The binder covers a surface of an AAA+ ATPase domain-containing protein from candidate-phyla bacteria, where the exposed edge of a β-strand runs beside a helical stretch bearing methionines and acidic residues. The binder, a 67-residue miniprotein, pairs its first strand with that edge and lays its helix alongside.

Target: MKNILLAGQPGVGKTTTIKKILEYVKIFAGGFYTQEIRLGGGRIGFEIVTLKGEKAPLANRNVRSKHVVGDYGVILENIEKVAVKSLIDALKENKLIVIDEIGKMELFSEEFKKAVLSCLDSEKIVLATVTEAKIPFVNEILKRDDVDIFQITTKNRNQMSGDLRDMVWEMVKEGL

Starting binder: MYIINIEERENPDGVVEKDVEIEDDDGKRERFRITFDATDKNRRSALFQFLREYRRRRRRRRRRRRR

All structures and binding effects here are model predictions, and experiments might show otherwise. Each design is compared with its parent, the best design up to that point.

## Design 1: two strands and the helix end

Carrying E7Q/K18W/R66F, the binder probably binds far more weakly than its parent. No reliable pose emerges. In the parent, E7 and R66 only graze the target, whereas K18, on the second strand, forms a salt bridge with target D163. Replacing that charge with a bulky indole is a plausible cause, though the mutations are not separated.

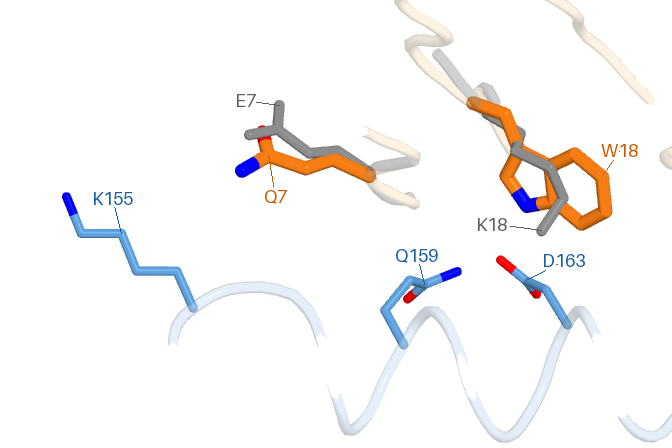
Binder mutations K18W and E7Q near target K155, Q159 and D163, with old side chains gray, new ones orange and target residues blue. Here and below, any dashes link polar atoms that lie close in one sampled model; some don't hold up in repeat predictions, and the text doesn't count them.

## Design 2: the helix end

The R62K/R66L form is predicted to grip the target about as tightly as the parent. Lysine keeps the positive charge and the salt bridge to target D145, while leucine gives up only a glancing contact. Binder D25 comes near D145 without evident cost. The parent is retained.

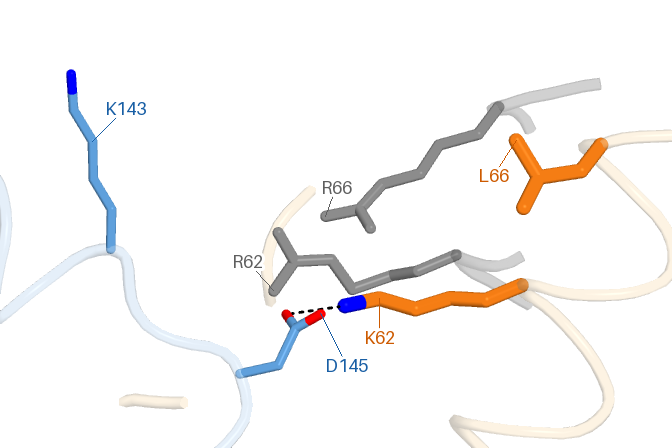
R62K and R66L near target K143 and D145.

## Design 3: mid-helix and first strand

E8N/L47Q/F48V in the binder is expected to lower affinity sharply. F48 lies across target M167, E170, M171 and E174; the smaller valine reaches only E170. Q47 brings a polar amide against target M167, and the pose shifts. Both N8 and Q47 hydrogen-bond to target D163, but these bonds apparently cannot replace the lost packing.

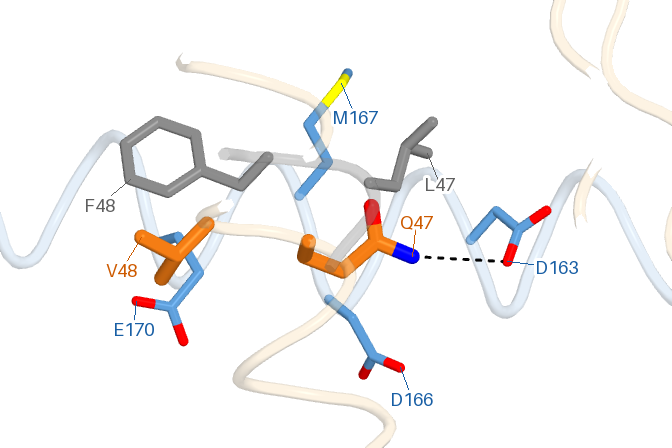
F48V and L47Q near target D163, D166, M167 and E170, with the old binder laid onto the new pose.

## Design 4: positions 6 and 44

For the I6Y/R44E variant, predicted affinity declines steeply. Tyrosine keeps the contacts of I6 with target Q159, M160 and D163 and adds a hydrogen bond to D163, but binder N5 loses its bond to target N156. E44 leaves target D166 for E170 and sits near the like charge of E174. Both a disturbed strand and repulsion could contribute.

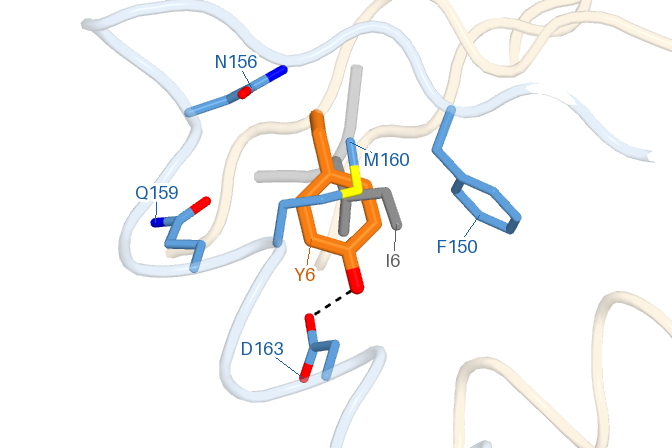
I6Y among target F150, N156, Q159, M160 and D163.

## Design 5: positions 3 and 48

Under I3V/F48Y, modelled binding is better. Valine preserves the backbone hydrogen bonds to target I149 and Q151 and still rests on F150. Tyrosine keeps the ring's broad footprint, also touches target M1, and hydrogen-bonds to E174. An aromatic ring with a polar tip suits a patch of methionines bordered by carboxylates, although the gain belongs to the pair of mutations. This design becomes the parent.

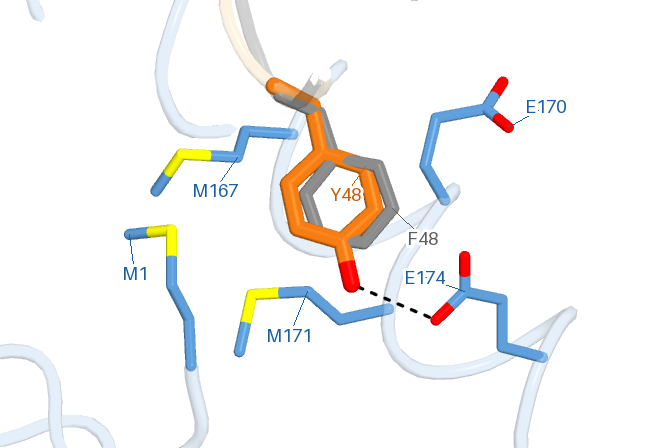
F48Y against target M1, M167, E170, M171 and E174.

## Design 6: positions 5, 48 and 55

Variant N5H/Y48V/R55D is predicted to be strongly affinity-lowering. Histidine maintains the hydrogen bond to target N156, but V48 retains only M167 of the patch that tyrosine covers. D55 turns a salt bridge with target D148 into a meeting of like charges. Lost packing and repulsion probably act together.

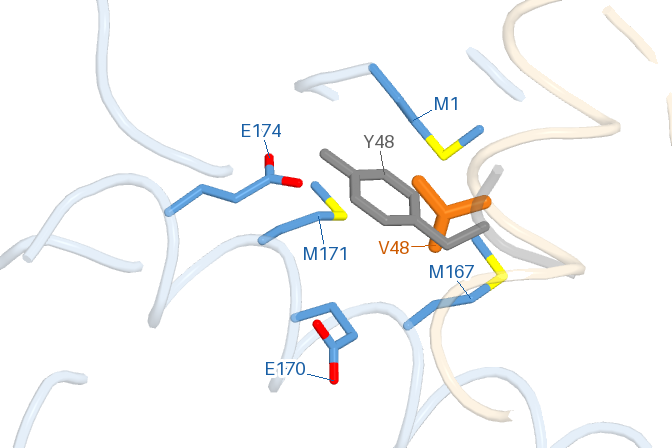
Y48V beside target M1, M167, E170, M171 and E174.

## Design 7: positions 2, 45 and 55

Carrying Y2R/S45A/R55H, the binder is probably stronger than its parent. Arginine, like tyrosine, lies on target I149 and hydrogen-bonds to Q151, while A45 largely withdraws from target E170. H55 stays against target M1 and exchanges the salt bridge with D148 for a hydrogen bond. Binder R58 takes over the bond from position 55 to the target D145 backbone, and L47 gains contact with target M167. No one change clearly explains the gain, and all three pass into the new parent.

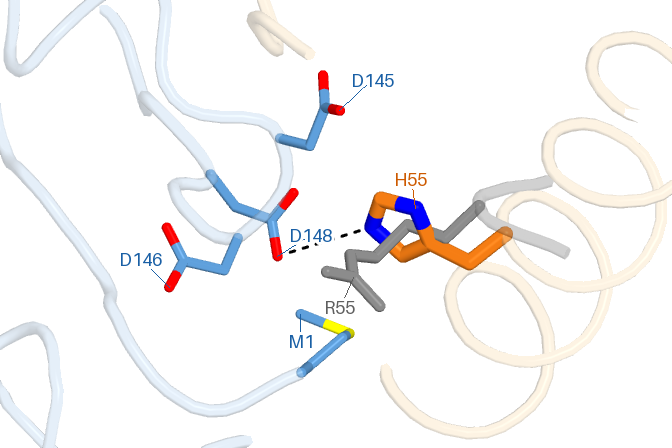
R55H near target M1, D145, D146 and D148.

## Design 8: along the first strand

The V3A/I6S form is modelled as gripping the target far less tightly. Alanine keeps the strand pairing and still touches target F150, with less surface to offer. Serine hydrogen-bonds to target D163 but packs only on M160, and the bond from binder N5 to target N156 disappears. Backbone pairing seems to need the support of larger nonpolar side chains.

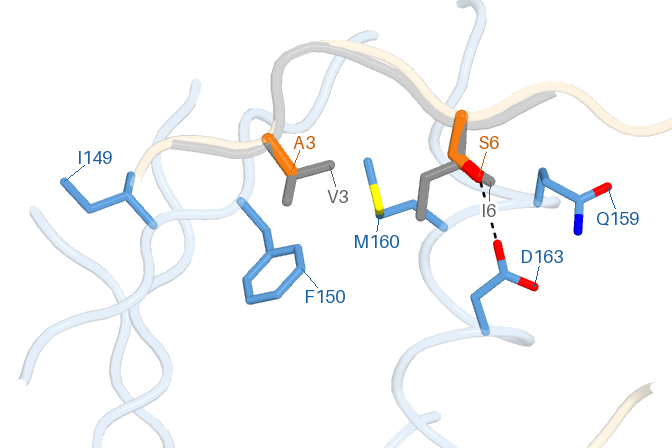
V3A and I6S near target I149, F150, Q159, M160 and D163.

## Design 9: the later helix turns

E53D/R59L/R62A in the binder is expected to lower affinity. Positions 53 and 59 make no lasting target contact before or after. A62 forfeits the salt bridge to target D145, but binder R66 forms one instead, and L47 slips off target M167. These changes leave the cause unclear.

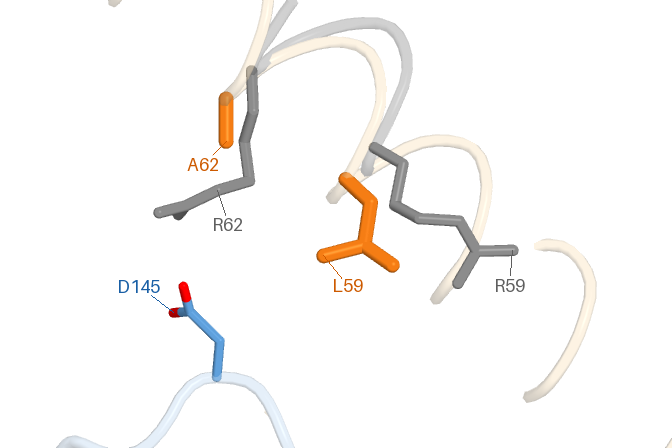
R62A and R59L near target D145.

## Design 10: positions 4 and 5

For the I4L/N5D variant, computed affinity holds roughly steady. Position 4, previously at the fringe of the interface, gains a backbone hydrogen bond to target N156. Aspartate matches asparagine in shape and also bonds to N156, which may explain the tolerance. The parent stays.

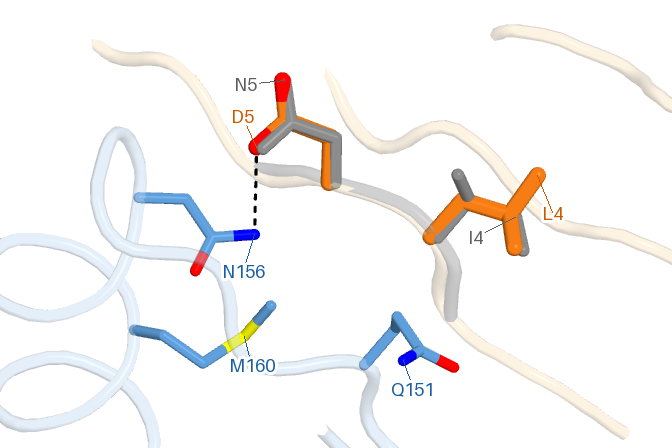
N5D and I4L near target Q151, N156 and M160.

## Design 11: positions 2 and 44

Under R2S/R44E, predicted binding is worse. Serine keeps the hydrogen bond to target Q151 but lacks the long stem that covers I149. E44 still contacts target D166, now placing acid against acid. Either change could account for the decline.

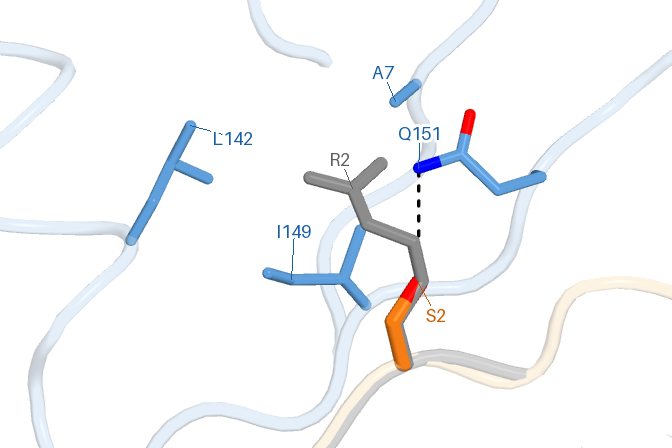
R2S near target A7, L142, I149 and Q151.

## Design 12: second strand and helix

Variant V16I/R44Q/R59L is predicted to be affinity-lowering. Positions 16 and 59 remain without stable target contacts, and glutamine lies against target D166 as arginine does. The contacts explain little, but removing two positive charges may weaken attraction to this acidic surface.

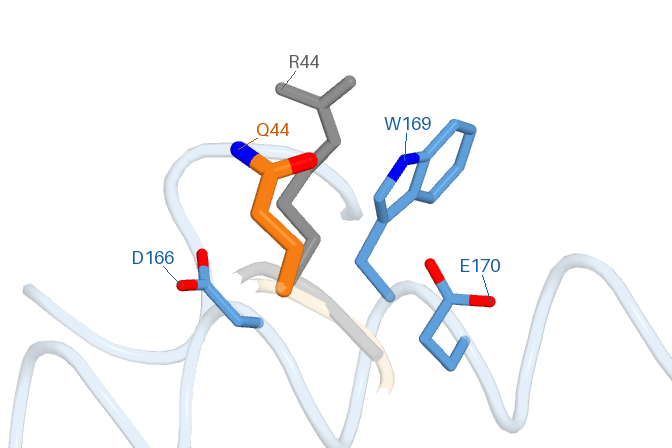
R44Q near target D166, W169 and E170.

## Design 13: positions 4, 43 and 48

Carrying I4Q/R43Y/Y48I, the binder is probably weaker than its parent. Positions 4 and 43 contribute little contact in either form. Isoleucine reaches target M1, M167 and M171 but loses E170 and the hydrogen bond to E174, while binder L47, H55 and R58 also lose contacts. Taken with the valine variants, this suggests that position 48 needs an aromatic ring's reach as well as hydrophobicity.

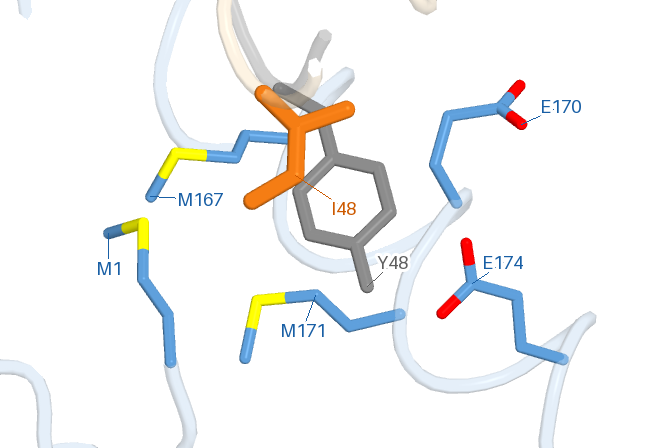
Y48I among target M1, M167, E170, M171 and E174.

## Design 14: positions 6 and 8

The I6D/E8Q form is predicted to grip the target less tightly. Q8 removes a negative charge near target D163 and hydrogen-bonds to Q159, but D6 puts another beside D163 and packs only on M160. As with tyrosine and serine at position 6, binder N5 loses target N156, hinting that isoleucine helps seat this part of the strand.

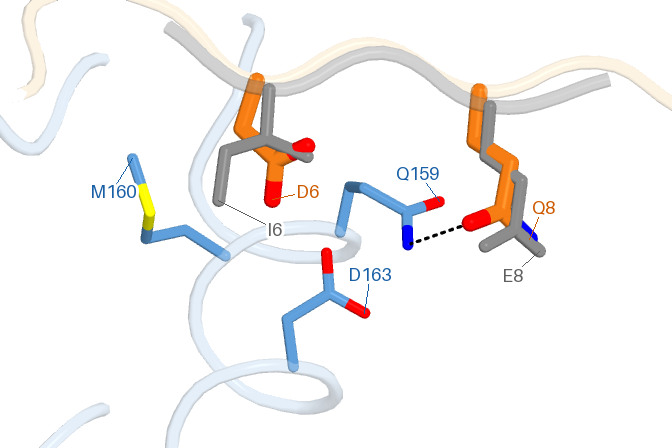
I6D and E8Q near target Q159, M160 and D163.

## Design 15: positions 4 and 62

I4L/R62A in the binder is expected to leave affinity essentially intact. Leucine brushes target Q151 and N156 much as isoleucine does, and A62 drops the salt bridge to target D145. That bridge appears dispensable, perhaps because binder R58 also pairs with D145, so the decline in design 9 more likely involves E53D or R59L. The parent is kept.

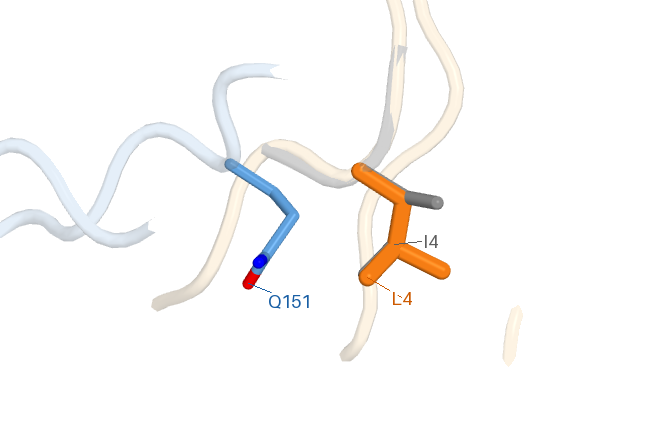
I4L beside target Q151.

## Design 16: positions 2 and 8

For the R2V/E8Y variant, modelled affinity declines. Valine covers target I149 but cannot hydrogen-bond to Q151, the reverse of serine's shortcoming. Y8 removes the like charge near target D163 and settles on Q159, which binder I6 no longer contacts. Position 2 may need both length and a polar tip, though Y8 could share responsibility.

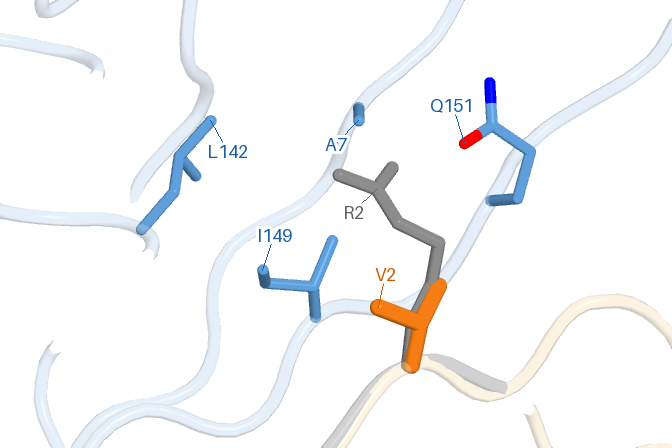
R2V near target A7, L142, I149 and Q151.

## Design 17: position 2 and the helix leucines

Under R2S/L47V/L51A, computed binding is much worse. In the parent, L47 rests on target D163 and M167, and L51 on target M1 and F150. Neither shorter replacement keeps a steady contact, and S2 only skims target I149 and Q151. The pose shifts, bringing binder Y48 onto target F150 and M160, as though filling space vacated by the leucines.

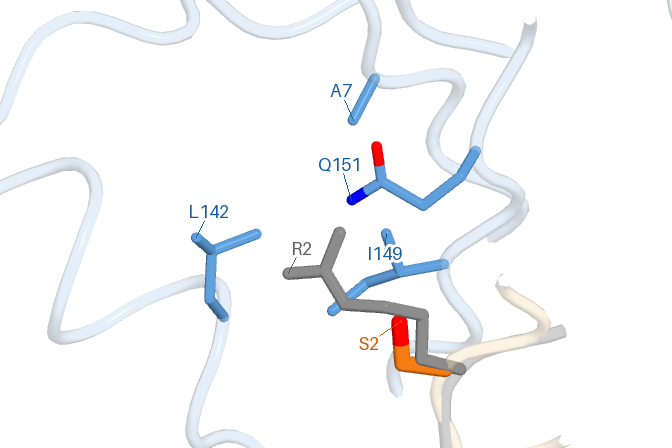
R2S beside target A7, L142, I149 and Q151.

## Design 18: positions 3, 18 and 58

Variant V3T/K18H/R58H is predicted to be strongly affinity-lowering. It yields no dependable pose, so only the parent's contacts guide interpretation. Threonine puts a hydroxyl where valine meets target F150, and the mostly neutral histidines are poor substitutes in the salt bridges from K18 to target D163 and from R58 to target D145. Both designs that replace K18 lack a reliable pose, although neither isolates it.

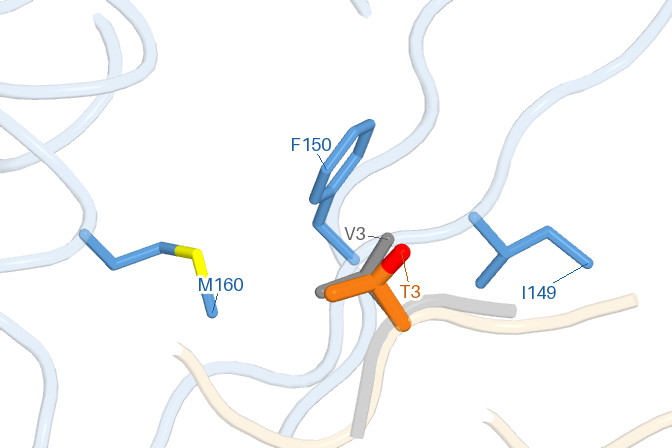
V3T near target I149, F150 and M160.

## What the target asks of a binder

The best design overall is design 7, which carries Y2R/I3V/S45A/F48Y/R55H and is predicted, with a confidently modelled interface, to bind better than the starting binder.

Final binder: MRVINIEERENPDGVVEKDVEIEDDDGKRERFRITFDATDKNRRAALYQFLREYHRRRRRRRRRRRR

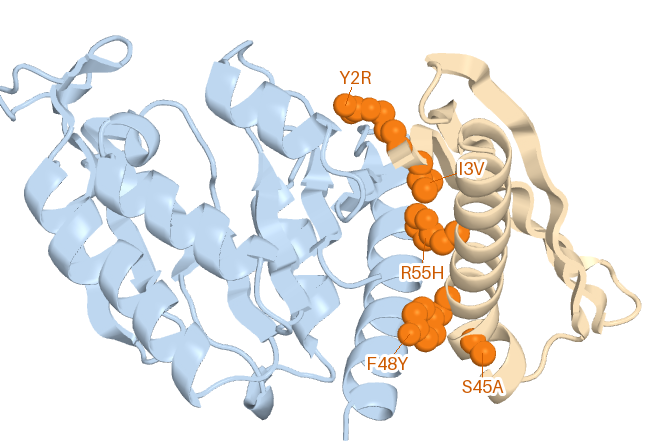
The final complex, with the target pale blue, the binder pale orange and side chains that differ from the start as orange spheres.

The predictions favor a binder strand whose residues 1 and 3 pair through the backbone with target V147, I149 and Q151. Along it, they favor a long, polar-tipped side chain at position 2, valine or isoleucine at 3 against target F150, a hydrogen-bonding residue at 5 for target N156, and isoleucine at 6 against target M160.

On the helix, they favor leucines at 47 and 51 and an aromatic ring at 48, with tyrosine spanning target M167 and M171 to reach E174. The acidic rim is best met by basic or hydrogen-bonding side chains: binder K18 at target D163, R44 at D166, R52 at E174, H55 at D148 and R58 at D145. Positions 4, 62 and 66 appear more forgiving.

Because the mutations come in groups, these preferences remain inferences. The predictions disfavor cutting the nonpolar anchors down to small side chains, trading their packing for hydrogen bonds, replacing K18, and placing acids at 6, 44 or 55, next to the target's own.